Side-chain changes in a minibinder against a PEP-CTERM protein

The target is a PEP-CTERM sorting domain-containing protein from Planctomycetota, or possibly one domain of it. Its site consists of strands bearing aromatic side chains, loops rich in serine, threonine and alanine, and a short helical stretch.

Target sequence: MSSLKSRLNMHFTACAAVAATAVAAAPQQAEATIQWSGAININIPTTTAGVYVNIQTGAFGTAAATPGWDINPWSSSGLGFFNPTAPAGGVYVVSGTGAANLTPGTLISGASTFGSGSSTVFSQWNLNSSNNLLGFRFNDGGGNLRFGWARISLSGTITAQPRAIVEYAYEDSGAGIQAGAIPAPGAVALLGAAGLMGSRRRRSA

Starting binder sequence: MDDFSSEIAEAIIEIIEAILEILEGIFDALEKIIQKLQKEIKKHHDKGAEELIKIIQSILYPLKVIYNSLQELREKLKQ

The predicted pose of the binder on its target:
Amino acid sequence: MSSLKSRLNMHFTACAAVAATAVAAAPQQAEATIQWSGAININIPTTTAGVYVNIQTGAFGTAAATPGWDINPWSSSGLGFFNPTAPAGGVYVVSGTGAANLTPGTLISGASTFGSGSSTVFSQWNLNSSNNLLGFRFNDGGGNLRFGWARISLSGTITAQPRAIVEYAYEDSGAGIQAGAIPAPGAVALLGAAGLMGSRRRRSA
Amino acid sequence: MDDFSSEIAEAIIEIIEAILEILEGIFDALEKIIQKLQKEIKKHHDKGAEELIKIIQSILYPLKVIYNSLQELREKLKQ
């Protein structure tokens, strides 16, 4: 039973039980191209290590030994994003000298500008807010390039706690992903509910 | 692990922790320099400051690789 099923029923997204079941049940994820973490709220420590996250598996920890980690938000005196060894050339969508805060809907793809993501341009990042979208790329277990986004919540200063990855998602076929886009399993669950409501007297098929 | 191996592991952990602390200070200093340079770019559109930030970022990467390796070794030795 996933951690989603142990949480409060109706306040984790409107259809949390259905969405969690769809994610856990999984064959529909092969038809859906966006894989979403859910509201995971992974803390980003105000430390040199920060937190390491494997986007594909969801594994995370404060040690660089975190298996197959893809992104590393960190820093004791700011907010930075450390690159894994691969893919080369940096994994974070950048604007100038630091990681960009993407507008929702911004396409993250091979056409994006990727770099080191050592973000010290904190004026782009919203304090006391979760309106912060990091764009990234990573290699999956087969070495295939994927694109994703992570929502980051900040408190009153760039280093103040709590500071967290609220949620993240990636596209699993190699296509681009729009910043903030949620996956087809949640959309499938929502479409299923809409279909039930529409089908009780509907003949528009 | 026998008593002698445990004593060696503890000594190596202490050395690693000292090196990690030095690296943390270096990262703190370099990040603060980057923050100051970013203010110069905003104020004066200083292209020299942009280049220096890129140089500092290129230095941070291998240092954090070293930090990560030492952190992994420390955790292995604590097991």
């Amino acid at each position: 039973m996933s951690s989603l099923k142990s949480r409060l029923n109706m306040h984790f997204t409107a259809c949390a039980a259905v969405a969690a079941t769809a994610v856990a049940a999984a064959p529909q994820q092969a038809e859906a191209t966006i894989q979403w973490s859910g509201a995971i709220n992974i803390n980003i420590p105000t430390t040199t290590a920060g937190v390491y996250v494997n986007i594909q598996t969801g594994a995370f920890g404060t040690a660089a030994a975190t298996p197959g980690w893809d992104i590393n938000p960190w820093s004791s005196s700011g907010l930075g994003f450390f690159n894994p060894t691969a893919p080369a050339g940096g994994v974070y969508v950048v604007s100038g000298t630091g990681a960009a805060n993407l507008t929702p809907g911004t396409l993250i793809s091979g056409a994006s500008t990727f770099g080191s993501g050592s973000s010290t341009v904190f004026s782009q990042w919203n304090l006391n807010s979760s309106n912060n979208l990091l764009g990234f790329r990573f290699n999956d277990g087969g070495g295939n390039l994927r694109f994703g986004w992570a929502r980051i919540s900040l408190s009153g200063t760039i280093t103040a706690q709590p500071r967290a990855i609220v949620e993240y998602a990636y596209e699993d076929s190699g296509a681009g992903i729009q910043a903030g886009a949620i996956p087809a399993p949640g959309a499938v669950a929502l479409l299923g509910a809409a279909g039930l409501m529409g089908s009780r007297r509907r003949r528009s098929a | 692990m026998d008593d002698f191996s445990s004593e060696i592991a503890e000594a190596i952990i202490e050395i690693i922790e000292a090196i990690l602390e030095i690296l943390e200070g270096i990262f703190d200093a370099l990040e603060k320099i980057i923050q100051k340079l970013q203010k110069e770019i905003k104020k004066h559109h200083d292209k020299g400051a942009e280049e220096l930030i890129k140089i500092i970022q290129s230095i941070l990467y291998p240092l954090k690789v070293i930090y990560n390796s030492l952190q992994e070794l420390r955790e292995k030795l604590k097991q």

The 79-residue binder meets this site with two helices. No binder here has been made or assayed, so all structures and outcomes are computed predictions. Each design alters the template, meaning the best binder so far, and every change is to a binder residue.

1. What comes of I34Y/Q38N/E50Q/Q71M, where I34 has no steady contact, Q38 hydrogen-bonds to the target's T120 backbone, E50 grazes target T97, and Q71 brushes target Y52 and nearby loops? Predicted affinity is lower, and the starting binder remains the template. No reliable bound arrangement emerges, so the cause is unclear.

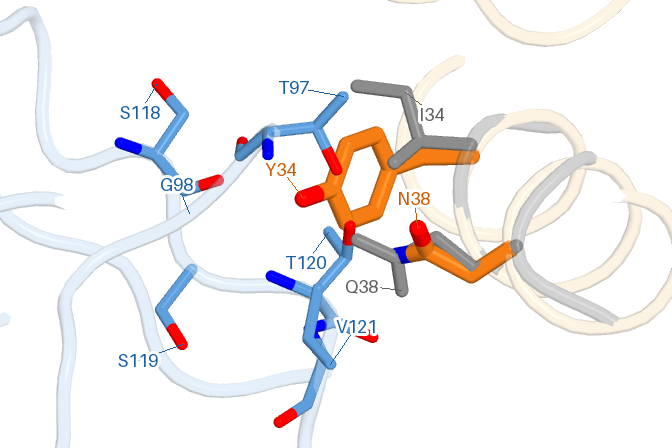
Q38N and I34Y overlaid on the template near target T97 and T120, with old side chains gray, new ones orange and target residues blue. In every panel, a dashed line is a polar contact in that particular model; the discussion ignores those that don't recur across predictions.

2. How does I34L/E50A/Q57R fare, given that I34 and E50 make little or no contact and Q57 hydrogen-bonds to the target's T97 backbone? It is far inferior by the score and cannot be placed with confidence. Arginine may be too bulky at 57, although its effect is not isolated.

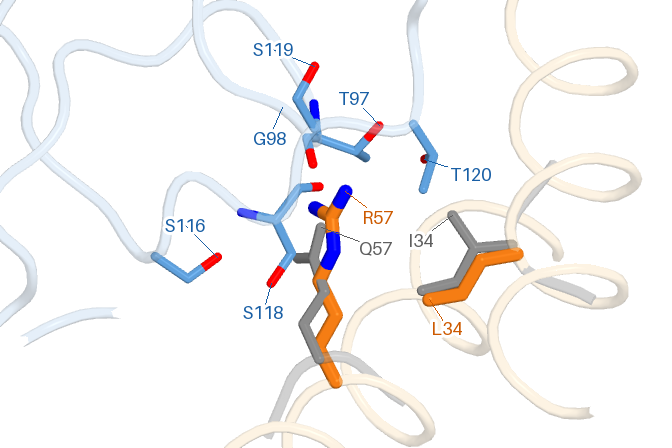
Q57R and I34L overlaid on the template near target T97, S116 and S118.

3. What follows from E24Q/F27K/Q71A, where E24 rests against target T48, F27 lies against target T48 and W74, and Q71 makes only glancing contacts? The calculation strongly disfavors it and finds no dependable pose. One possible cost is putting a charge where phenylalanine covers the tryptophan ring.

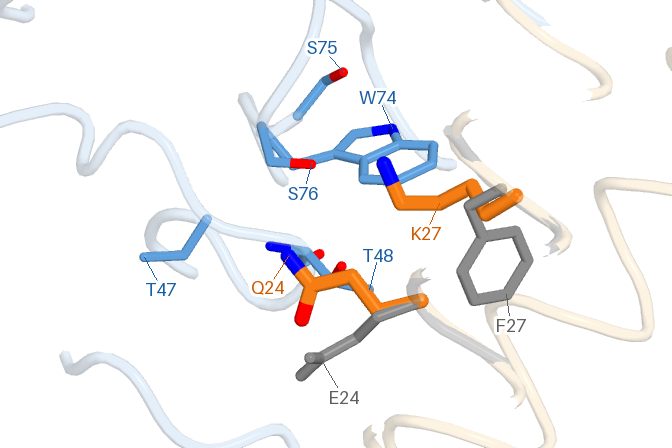
F27K and E24Q overlaid on the template near target T48 and W74.

4. What does F27E/Q38R/K64G do, when F27 covers target W74, Q38 bonds to target T120, and K64 lies across target W74 and F82 while hydrogen-bonding to Y52, N72 and the T48 backbone? Predicted affinity is much lower, and the binder's placement is uncertain. Glycine supplies neither lysine's long nonpolar stem nor its bonding tip, and a charge at 27 may add to the damage.

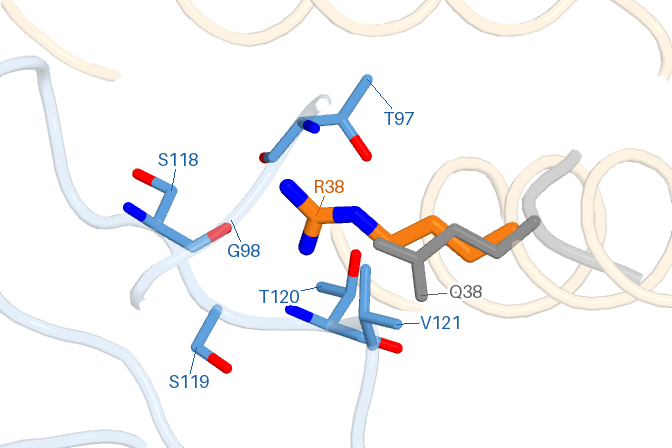
Q38R overlaid on the template near target T97, S119 and T120.

5. How does E31M/L60M compare, where E31 on the first helix touches target W74 and hydrogen-bonds to S75 and S77, while L60 on the second grazes target S118? It is far superior by the score and becomes the template. Both methionines contact target W74, and M31 also reaches target G78 and S119. Binder D28 and E50 settle against target S77 and T97, respectively. Flexible nonpolar chains probably suit the tryptophan better than a carboxylate, which is costly to bury, but neither change can claim the gain alone.

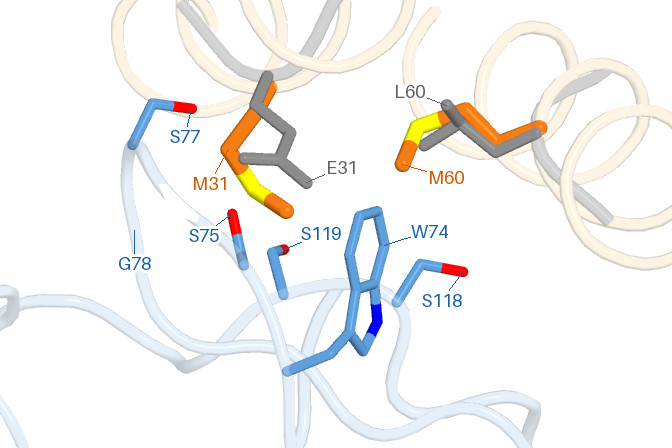
E31M and L60M with target W74, G78 and S119.

6. What happens with E24L/D28M/V65T/Y67E, where E24 touches target T48, D28 hydrogen-bonds to target S76 and S77, V65 meets target F82, and Y67 covers target T48 and A49? The calculation strongly disfavors it, yielding no trustworthy complex. Losing aspartate's bonds or making the second helix's packing surface more polar could each contribute.

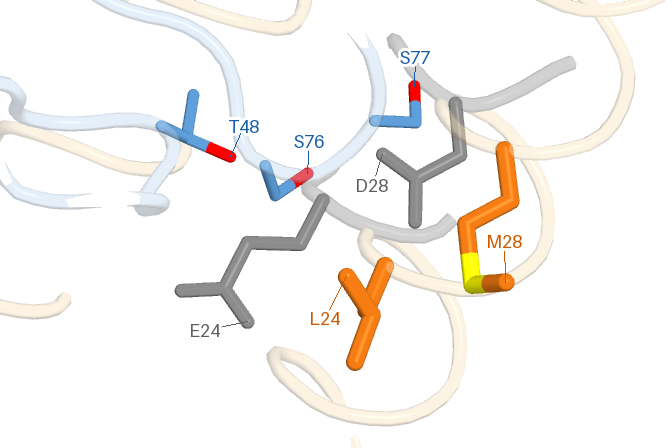
D28M and E24L with target T48, S76 and S77.

7. Where does F27L/K42E/E50K/E72V stand, given that F27 contacts target T48 and W74, K42 grazes target S123, E50 meets target T97, and E72 lies against target A64 and A65? Predicted affinity is higher, and all four changes carry forward. L27 keeps the contact with target W74, E42 brushes target F122 and S123, and K50 and V72 retain their predecessors' partners. Leucine apparently provides enough nonpolar cover, but such similar contacts do not explain the gain.

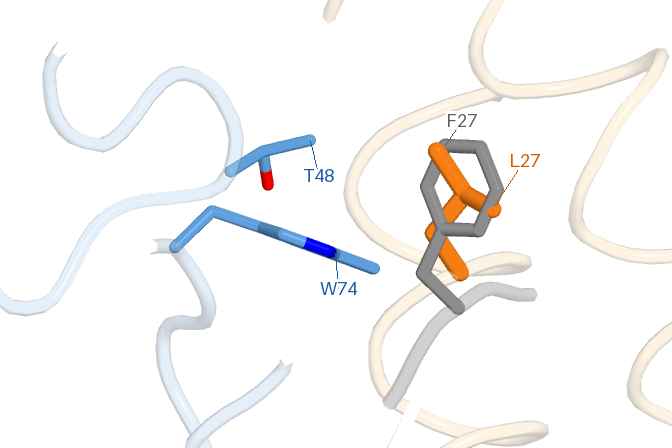
F27L with target T48 and W74.

8. What is the effect of E24R/Q35E/E42K, where E24 touches target T48, Q35 hydrogen-bonds to the target's S77 backbone, and E42 skims target F122 and S123? The design is far inferior by the score, with no secure placement. Glutamate cannot donate a hydrogen bond as glutamine can, which may matter at 35, though the two charge reversals are also suspects.

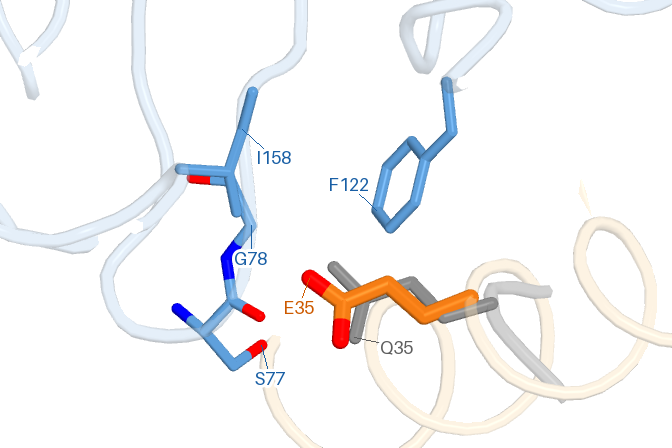
Q35E with target S77, G78 and F122.

9. What results from Q57A/Y61R/N68V, when Q57 bonds to the target's T97 backbone, Y61 touches target F82 and bonds to the N83 backbone, and N68 bonds to target Y52 and touches A64? The calculation favors it, making it the template. A57 only grazes target S118. R61 still meets target F82 and hydrogen-bonds to the N83 side chain and the N83 and P84 backbones, while V68 nestles against target Y52 and F82. Added loop bonds and nonpolar cover for the rings plausibly outweigh the losses, which include binder K64's bond to target Y52.

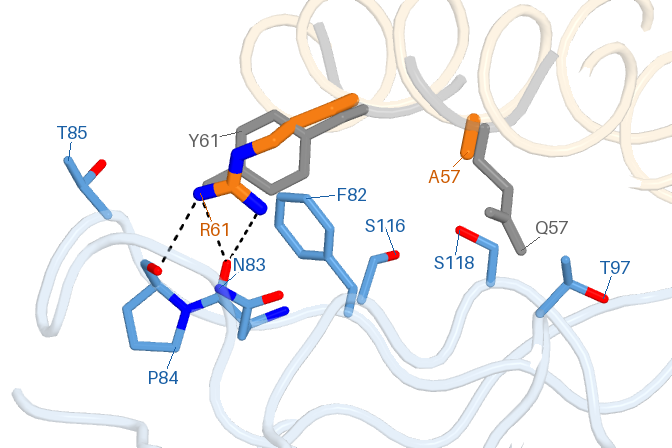
Y61R and Q57A with target F82, N83, P84 and T97.

10. How does I53G/A57F/R61K/Q71E do, where I53 touches target T97, A57 grazes target S118, R61 engages target F82 through P84, and Q71 bonds to target Y52 and the A63 backbone? Predicted affinity is much lower. G53 has no steady contact, F57 meets target S116 and S118, K61 turns to target S116, and E71 bonds to the target's A64 backbone. Giving up arginine's network may be costly, and glycine may loosen the helix.

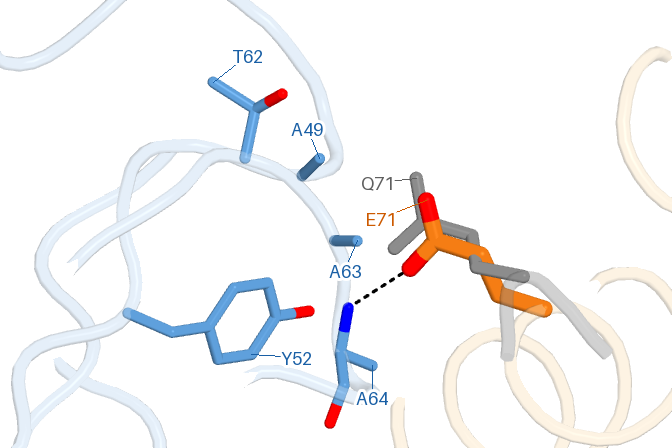
Q71E with target Y52, A63 and A64.

11. What comes of I53E/E75Q, where I53 rests on target T97 and E75 on target A63 and A64? The score is about level, and the template stays. E53 hydrogen-bonds to target T97 and S119, and Q75 still touches target A64. These hydroxyl-bearing loops seem to accept polar bonding in place of isoleucine's packing.

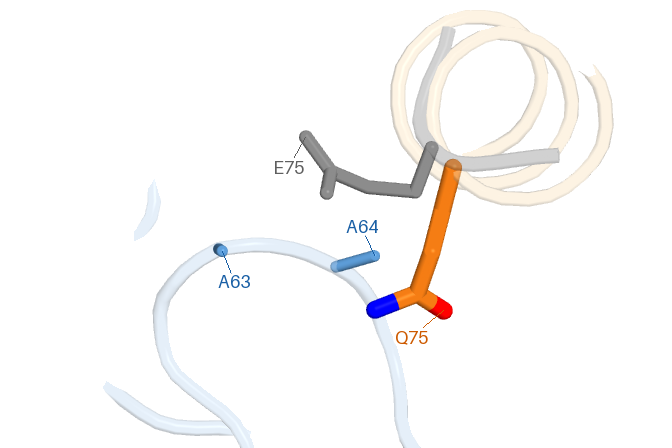
E75Q with target A63 and A64.

12. How does L27V/K64E fare, with L27 against target T48 and W74, and K64 spanning target W74 and F82 while bonding to N72 and the T48 backbone? It is strongly disfavored by the calculation, and no convincing pose appears. Glutamate is shorter than lysine and lacks its hydrogen-bond donor, which may undo this cluster. Valine may also have too little reach.

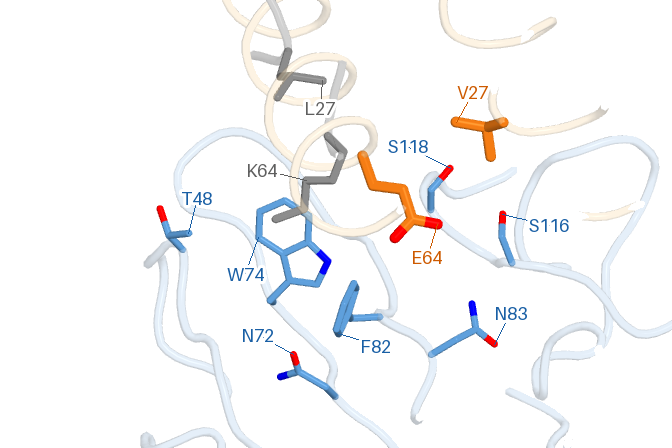
K64E and L27V with target T48, N72, W74 and F82.

13. What follows from E42V/K50Y/Y67S/R74Y, where E42 now bonds to the target's F122 and S123 backbones, K50 touches target T97, Y67 covers target T48 and A49, and R74 bonds to the target's A63 backbone? The design is far inferior by the score. Y50 meets target G96 and T97, but V42 and S67 make only faint contacts and Y74 has no steady partner. Thinner contact in several places probably adds up.

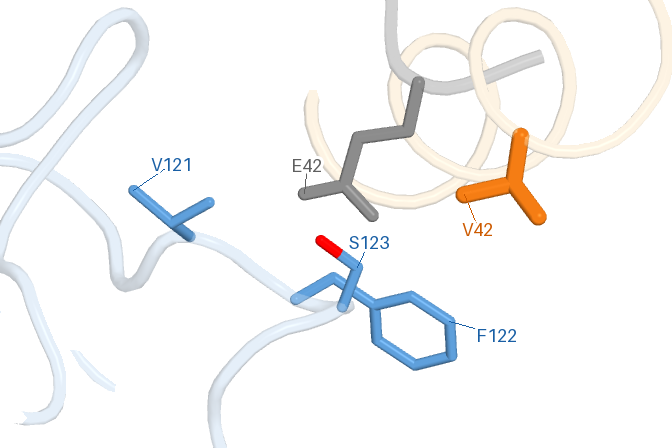
E42V with target V121, F122 and S123.

14. What does Q35N/E75A/K78R do, when Q35 touches target G78 and F122 and bonds to S119, E75 meets target A63 and A64, and K78 has no steady contact? Predicted affinity is essentially unchanged, so the template is kept. N35 bonds to the target's S77 backbone and still touches F122, A75 grazes target A64, and R78 stays unengaged. A shorter amide appears adequate at 35, and the packing at 75 looks dispensable.

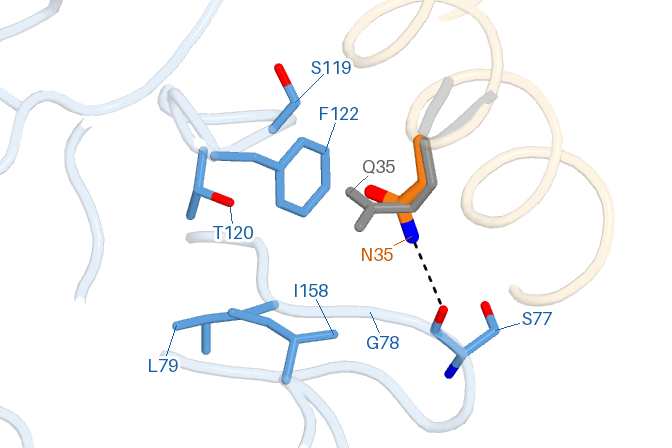
Q35N with target S77, S119 and F122.

15. How does L27Q/A57G/R74H/E75A compare, where L27 contacts target T48 and W74, A57 skims target S118, R74 bonds to the target's A63 backbone, and E75 touches target A63 and A64? Predicted affinity is far lower. Q27 and G57 keep the same partners, H74 loses its bond, and A75 makes only light contact. Binder E42 also loses its bonds to the target backbone. A polar amide against tryptophan or a glycine within the helix may contribute, while E75A is less suspect because design 14 tolerates it.

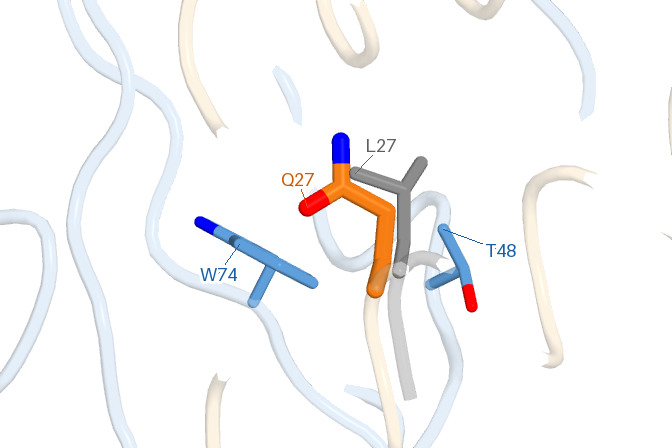
L27Q with target T48 and W74.

16. What happens with E24D/K64E, where E24 touches target T48 and K64 links target T48, N72, W74 and F82? The calculation strongly disfavors it and cannot settle on a bound arrangement. Sharing K64E with design 12 points toward the loss of lysine, though neither design tests it alone.

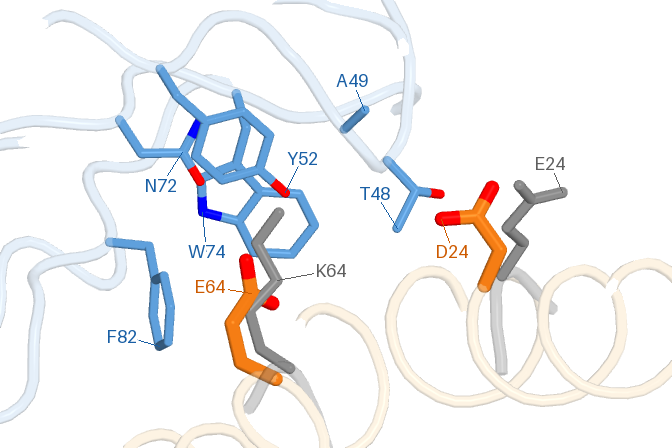
K64E and E24D overlaid on the template near target T48, N72, W74 and F82.

17. Where does K32L/K39L/Y67R stand, with K32 against target S77, K39 against target F122, and Y67 against target T48 and A49? It is far inferior by the score, and its position on the target is unresolved. Arginine may be a poor substitute for tyrosine's ring over this loop, but the leucines could also be responsible.

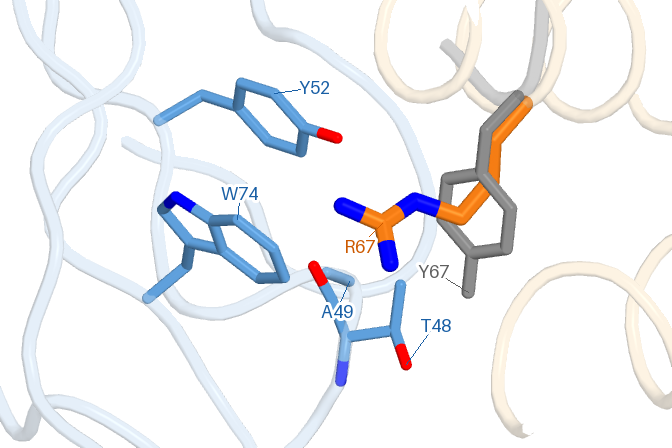
Y67R overlaid on the template near target T48, A49 and Y52.

18. What results from E24D/D28R/E42Q, where E24 touches target T48, D28 bonds to target S76 and S77, and E42 bonds to the target's F122 and S123 backbones? The calculation has no clear preference, and the template stays. D24 adds a hydrogen bond to target T48, R28 bonds to target S76 and through its own backbone to S77, and Q42 touches target F122 and S123 without bonding. These positions seem to accept some polar exchanges, and tolerance of E24D further implicates K64E in design 16.

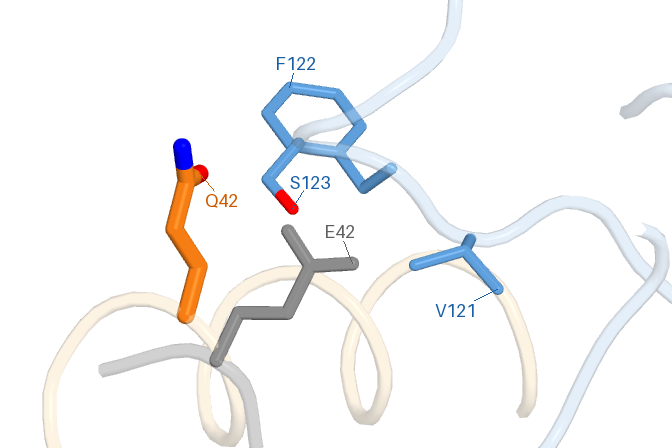
E42Q with target V121, F122 and S123.

The best binder overall is design 9, with far higher predicted affinity than the start and a confidently modelled interface. It carries F27L/E31M/K42E/E50K/Q57A/L60M/Y61R/N68V/E72V.

Final binder sequence: MDDFSSEIAEAIIEIIEAILEILEGILDALMKIIQKLQKEIEKHHDKGAKELIKIIASIMRPLKVIYVSLQVLREKLKQ

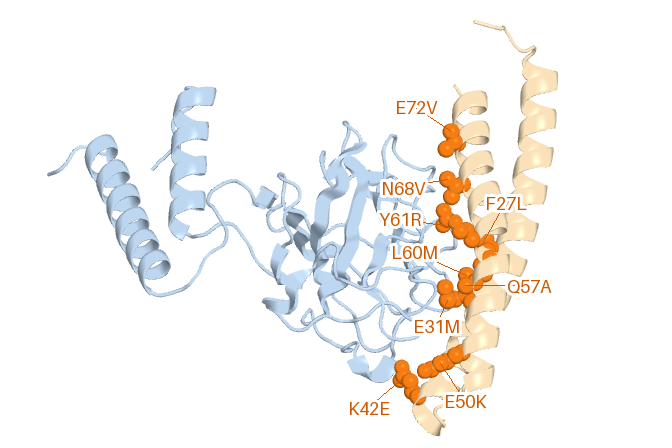
The whole final complex, with the target pale blue, the binder pale orange and side chains that differ from the start as orange spheres.

The predictions favor nonpolar cover for the target's aromatic residues: binder L27, M31 and M60 around target W74, binder V65 on target F82, and binder V68 on target Y52 and F82. They also favor long basic side chains that both pack and donate hydrogen bonds, with binder K64 reaching target T48 and N72, and binder R61 reaching target N83 and P84. Because changes come in groups, these individual roles are inferences.

Around that core, the favored binder has tyrosine at 67, an amide at 35, alanine at 57, and Q71 and R74 bonding to the target's A63 backbone. Binder positions 24, 28, 42, 53 and 75 allow some polar substitutions. The predictions argue against replacing binder K64 or Y67, putting a charged or polar residue at 27 or an acid at 35, and introducing glycine into the second helix.